# Side-chain changes in a minibinder for a Xanthomonas HU protein

The target is an HU family DNA-binding protein from Xanthomonas: MKKRDLANILTEELALSRSKANQAVNLVFESISDQLSRGRQVSISGFGVFELERVASSGGRVTHGKIGVQRPVFVANRRLGRVEGEA

The starting binder is: SEEDNDSPMTNEVFELIMSPGAHPEVKKIVPLVFTVSAKEVKKNLDKKVSDDLIDEVTEKVAKKVMKKMGSPKIGDFVVLLAKPLIKFLLKALQ

Predicted starting complex, target first:
């Protein structure tokens, strides 16, 4: 699913311009990224955690702790995926 | 591209949540939040925007999404997505 698909949901339900629908989509994801940039985790009990993880991937090298080597990750609770795969 | 020009971290968060490799439960919640939020905002367009209204509509959305997903544990994630969305939509459509 793409950002455009989410914007379509808004324009189909509301008398909202395409431009404002696009802004709304970006705003939602900015709200998560803004919390992460402030050093906060987004923790949902029993569901998972969004957090920044320092990337030491390039041969175990940490690039001087600079922002460019931090990436958002989602660490799912181990039960979260079972509901979808179990019918 | 437009996704690259916003914020690199914002685009990475989007891909983390919505890409084909993303957790299937997480990516199911997002379109449902958008659909339910749009419908609840539509019901409240005749009201003055206030923090109390935003909170009230957000709580209604969270309850409906939790019920539709059959999961009370997603409420905080739903609020995280829905609150800024509802605030923006209520203001944009006034």
């Amino acid at each position: 699913m793409k950002k455009r698909d989410l914007a379509n949901i808004l324009t189909e339900e509301l008398a909202l311009s395409r431009s404002k629908a696009n802004q709304a989509v970006n705003l939602v994801f900015e709200s998560i990224s803004d919390q992460l940039s402030r050093g906060r985790q987004v923790s949902i009990s029993g569901f998972g955690v969004f957090e920044l993880e320092r990337v030491a991937s390039s041969g175990g090298r940490v690039t001087h702790g600079k922002i460019g080597v931090q990436r958002p990750v989602f660490v799912a609770n181990r039960r979260l995926g079972r509901v979808e795969g179990e019918a | 591209s437009e996704e690259d020009n916003d914020s690199p971290m914002t685009n990475e968060v989007f891909e983390l949540i919505m890409s084909p490799g993303a957790h299937p439960e997480v990516k199911k919640i997002v379109p449902l939040v958008f659909t339910v939020s749009a419908k609840e905002v539509k019901k409240n367009l005749d009201k003055k925007v206030s923090d109390d209204l935003i909170d009230e509509v957000t709580e209604k959305v969270a309850k409906k999404v939790m019920k539709k997903m059959g999961s009370p544990k997603i409420g905080d994630f739903v609020v995280l997505l829905a609150k800024p969305l509802i605030k923006f939509l209520l203001k944009a459509l006034q």

All structures and outcomes here are computed, and none has been checked by experiment.

## Helix 1, helix 4 and the loop at 73

Binder F14 touches target K2, K3 and F29, while binder L81 touches target V28. How do F14L and L81F affect recognition? Predicted recognition suffers, so the starting design remains the parent sequence, our best so far. F81 adds target F29 and I32, but L14 loses K2, and binder N11 loses its hydrogen bond to target K3. Either change could be responsible.

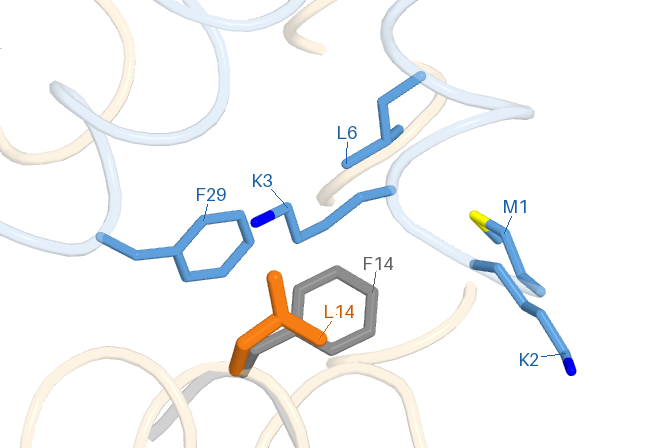
F14L near target K2, K3 and F29, with the old side chain gray, the new one orange and target residues blue. The close-ups each come from a single predicted structure, whose polar contacts are dashed; the text counts only contacts that most of the models share.

Binder K73 sits in a loop against target G46, near the positive R79. Does K73D cost us anything? No, it gains predicted binding and becomes the parent sequence. D73 only grazes target S45, so relief of charge repulsion is a plausible reason, though contacts also shift elsewhere.

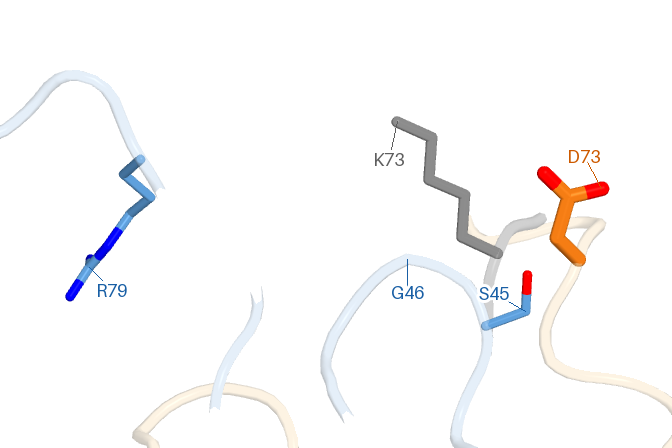
K73D with target S45, G46 and R79.

Binder L16 rests on target F50, P72 and V73. Is binding worse or better with L16G? Much worse, the prediction says. G16 scarcely reaches F50. Glycine probably leaves this hydrophobic patch uncovered and may loosen helix 1.

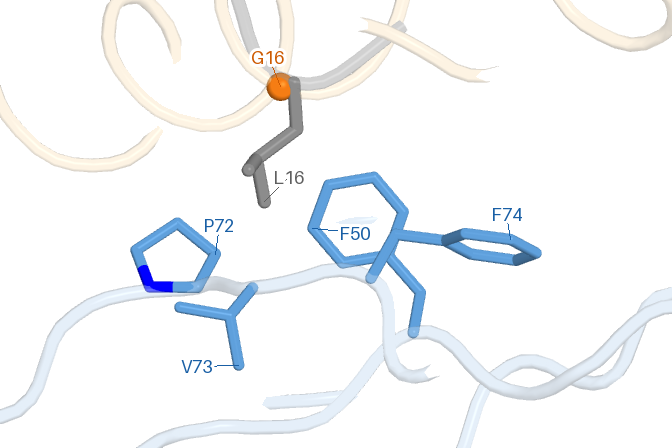
L16G with target F50, P72 and V73.

Binder F14 still meets target K2, K3 and F29, and binder L81 now contacts target V28 and I32. Does F14V with L81I retain, exceed or fall short of the parent's binding? It is predicted to fall short. V14 loses K2, I81 loses I32, and binder N11's hydrogen bond disappears again. These beta-branched side chains may lack the reach.

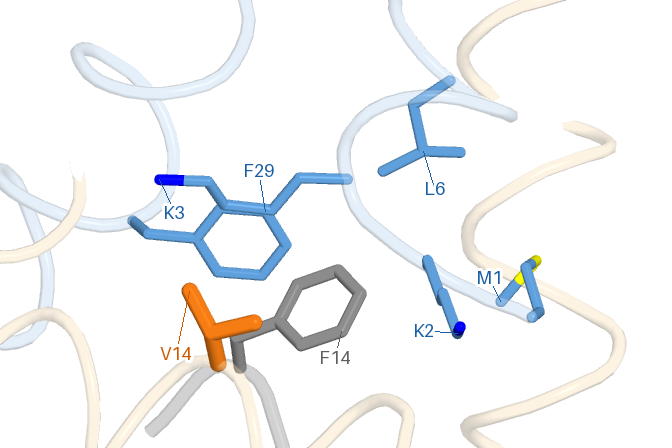
F14V with target K2, K3 and F29.

## Helix 2 and its flanking helices

Binder F34 lies among target L6, I9, L10, V25 and V28, and binder L93 touches target L14, A15 and L16. Is F34Y with L93K an upgrade? No, it is a predicted downgrade. Y34 hydrogen-bonds to the backbone of target V25, and K93 to that of target L14. Those bonds may not repay the cost of putting polar groups on greasy surfaces.

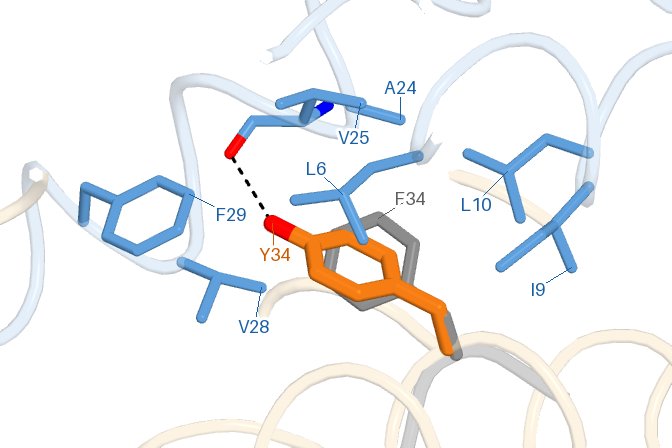
F34Y with target L6, I9, L10, V25 and V28.

Binder V13 contacts target I32, S33 and P72, next to binder L16 on target F50, P72 and V73. What should we expect from V13I with L16N? Binding is expected to diminish. I13 adds F50, and N16 hydrogen-bonds to the target backbone at P72 and F74, but binder T10 loses its bond to S33. An amide may be a poor substitute for leucine's hydrophobic cover.

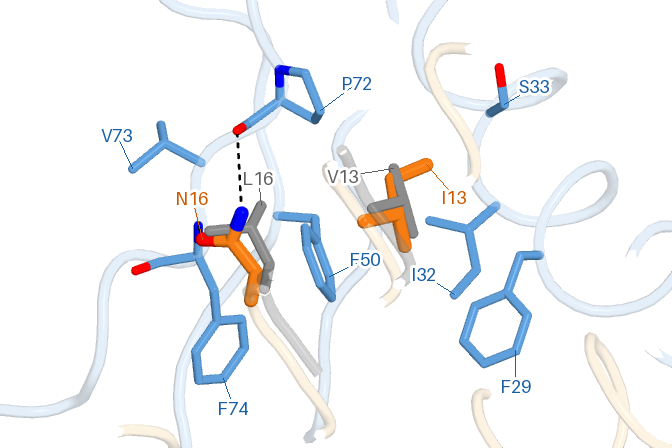
V13I and L16N with target I32, S33, F50, P72 and F74.

Binder E25 touches target F47, and binder L81 lies on target V28 and I32. What do E25Q and L81Y do to recognition? It suffers badly in the prediction. Q25 keeps F47 and adds target L80, while Y81 leaves V28 for target S31, I32 and V42. Tyrosine may be too large for leucine's place, though its effect is not isolated.

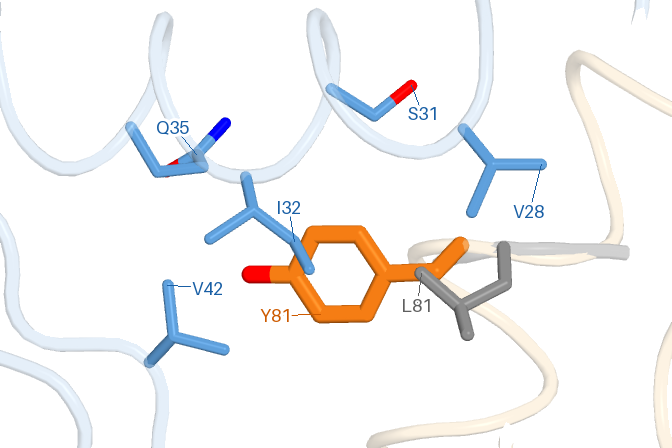
L81Y with target V28, S31, I32 and V42.

Binder E12 touches target P72, and binder A38 faces target E13 and L14. Is there a cost to E12P with A38Q? Yes, predicted binding drops. Both new residues keep the same partners, but binder M9 loses target S33, L52 and P72. Proline, lacking a backbone NH, may distort the start of helix 1.

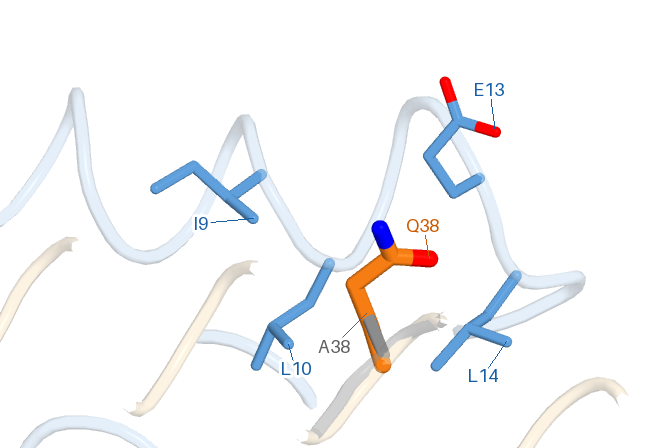
A38Q with target E13 and L14.

Binder F14 covers target K2, K3 and F29, and binder L16 covers target F50, P72 and V73. Is binding worse or better with F14Y and L16W? It is predicted to be far worse. Y14 hydrogen-bonds to K3's backbone but loses K2. W16 trades P72 and V73 for F74, and binder F77 loses F50, suggesting that extra bulk disturbs the fit.

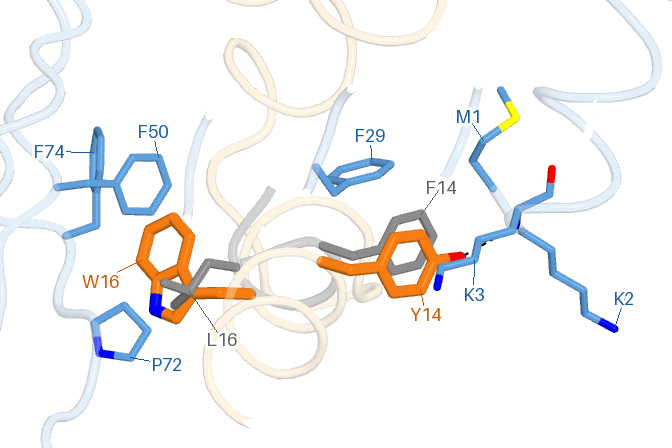
F14Y and L16W with target K3, F29, F50 and F74.

## Along the target's helices and strands

Binder K42 forms a salt bridge with target E13 and touches target L14, while binder L85 contacts target V28. Does K42T with L85F retain, exceed or fall short of the parent's binding? It roughly retains it in the prediction, and the parent stays. T42 gives up the salt bridge, while F85 adds target L10 and A24. The effects may cancel, or both may be small.

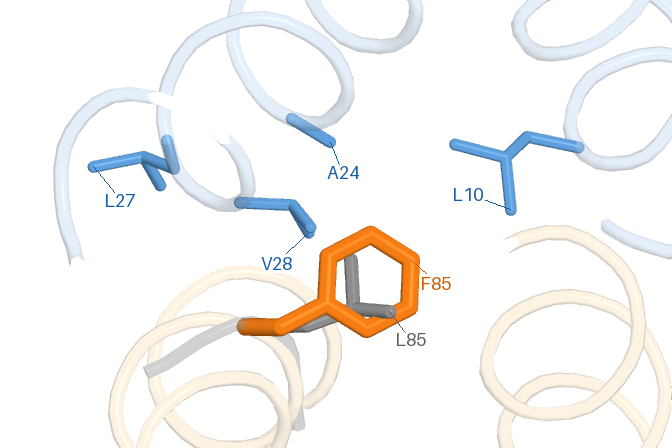
L85F with target L10, A24 and V28.

Binder F14 has its ring against target K2, K3 and F29. Is F14M alone an upgrade? No, the model makes it a downgrade. As with leucine and valine, the K2 contact and binder N11's hydrogen bond to K3 vanish. This single change suggests that phenylalanine's shape matters beyond its hydrophobicity.

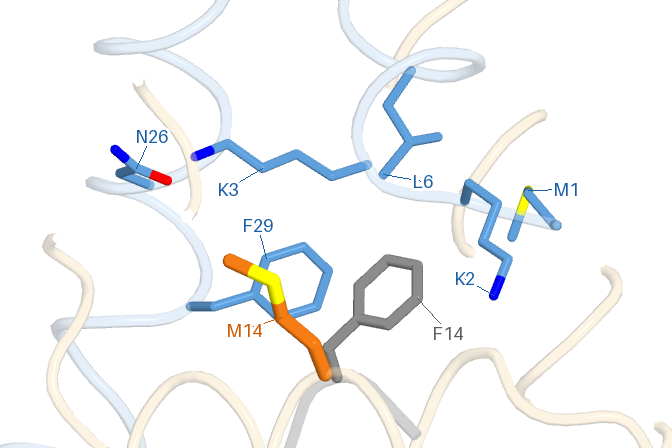
F14M with target K2, K3 and F29.

Binder V13 meets target I32, S33 and P72, and binder F77 spans target I32, V42, I44 and F50. What is the expected effect of V13L with F77L? A large loss of binding. L13 gains F50, but L77 keeps only I44. Leucine seems too small to fill the ring's place, although V13L may contribute.

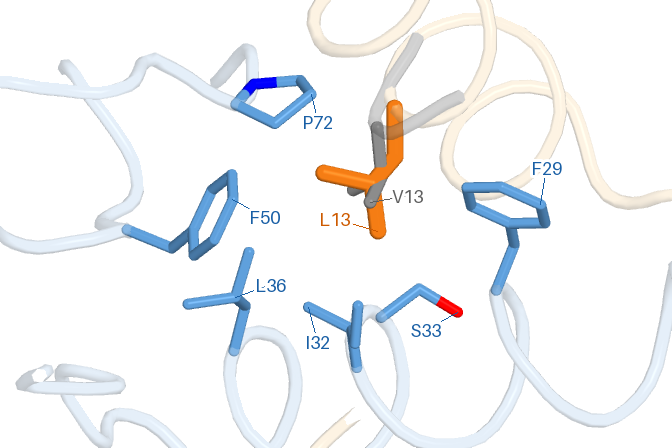
V13L with target I32, S33, F50 and P72.

Binder F34 nestles against target L6, I9, L10, V25 and V28. How does F34W affect recognition? Modelled recognition suffers. W34 keeps these partners, adds target A24 and hydrogen-bonds to L6's backbone, while binder P31 loses L6. The larger ring may crowd the site despite its extra contacts.

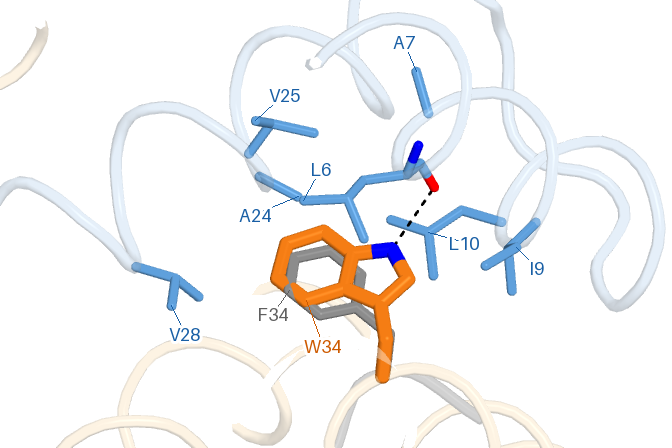
F34W with target L6, I9, L10, A24, V25 and V28.

Binder F34 occupies that same site, and binder D73 just brushes target S45. Do F34L and D73K cost us anything? No, predicted binding improves, and this mutant becomes the parent sequence. L34 keeps L6, I9 and L10, binder V30 gains target V28, binder L85 gains target A24, and the restored K73 rests on S45. A smaller side chain at 34 may let its neighbours settle closer.

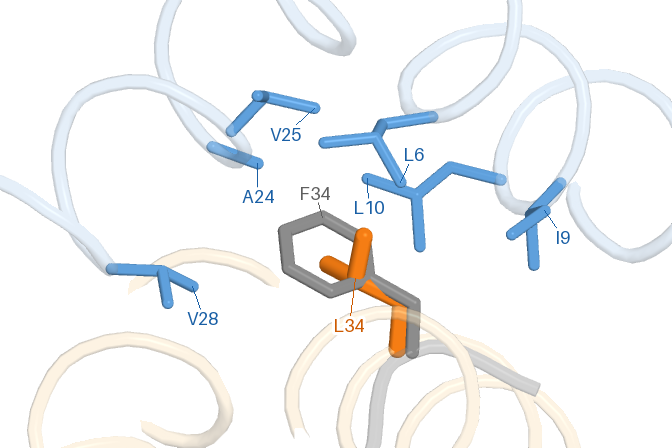
F34L with target L6, I9, L10, V25 and V28.

## Helix 4 and the end of helix 1

Binder F88 lies along target K20, Q23, A24 and L27. Is binding worse or better with F88Y? Neither, by prediction, so the parent stays. Y88 hydrogen-bonds to Q23 and to K20's backbone, perhaps merely replacing bonds to water.

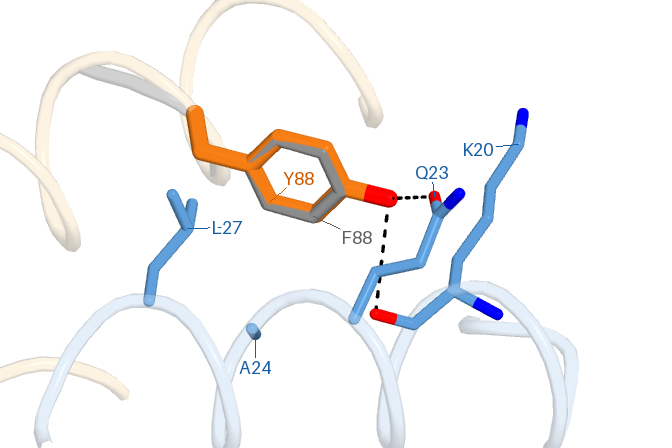
F88Y with target K20, Q23, A24 and L27.

Binder F77 bridges target I32, V42, I44 and F50. Does F77S retain, exceed or fall short of the parent's binding? It falls far short in the model. S77 hydrogen-bonds to the target backbone at S43 and S45, but of its old partners keeps only I44. Serine probably leaves a hydrophobic hollow that those bonds cannot make up for.

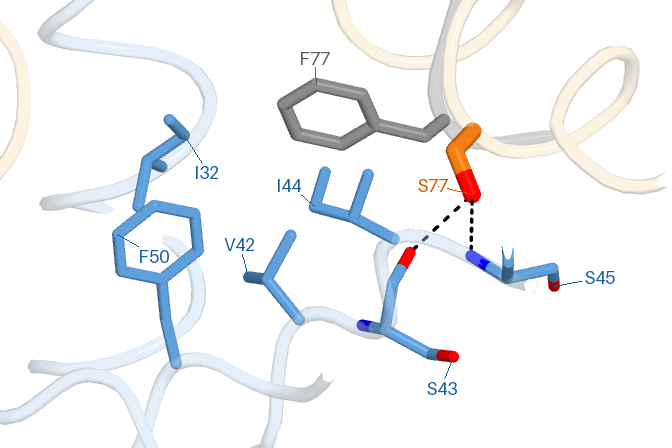
F77S with target I32, V42, S43, I44, S45 and F50.

Binder L93 contacts target L14, A15 and L16. Is L93V an upgrade? No, it is a predicted sideways move and is not kept. V93 loses A15 but holds both target leucines, which seems to be enough.

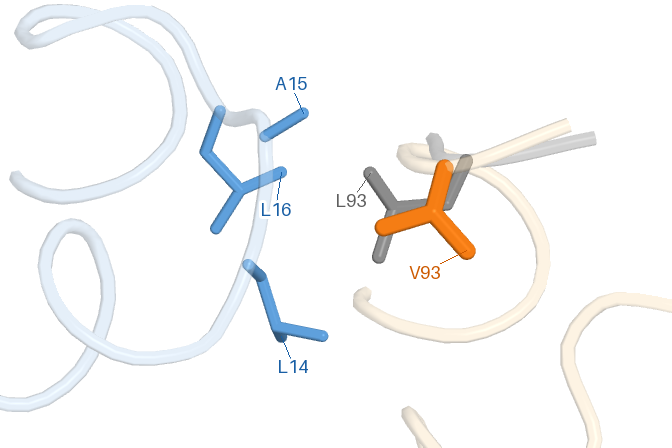
L93V with target L14, A15 and L16.

Binder M18 touches target M1 and F29. What effect should M18F have on binding? Essentially none is expected, and the parent stays. F18 adds target L6 while binder P31 loses M1, possibly an even trade.

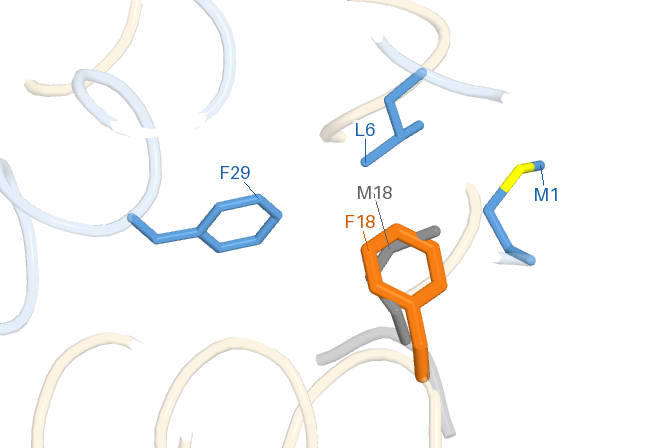
M18F with target M1, L6 and F29.

## The whole interface

The best design is the mutant made by F34L and D73K: SEEDNDSPMTNEVFELIMSPGAHPEVKKIVPLVLTVSAKEVKKNLDKKVSDDLIDEVTEKVAKKVMKKMGSPKIGDFVVLLAKPLIKFLLKALQ

Because D73K undoes K73D, it differs from the start only by F34L, which therefore accounts for its much better predicted binding.

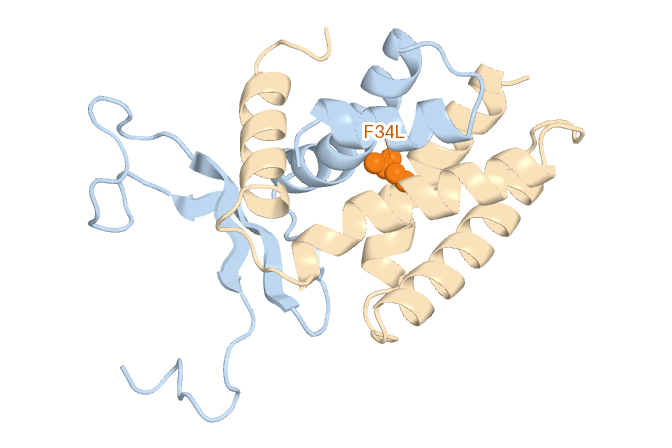
The final complex, with the target pale blue, the binder pale orange and the side chain that differs from the start as orange spheres.

The predictions favor hydrophobic side chains of the right size. The binder needs F77 against target I32, V42, I44 and F50; L16 on target F50, P72 and V73; and F14 against target K2, K3 and F29. At binder position 34, facing target L6, I9 and L10, leucine does better than the aromatics tried. Keeping binder V13 and L81 looks prudent, though neither was changed alone.

The binder tolerates phenylalanine at 18, tyrosine at 88 and valine at 93. Aspartate at 73 helps in the modelled F34 background but is untested with L34. The predictions argue against shrinking binder positions 16 or 77, enlarging 34, and probably proline at 12. They also discourage trading hydrophobic fit for hydrogen bonds, since no mutant whose new side chain adds one comes out ahead.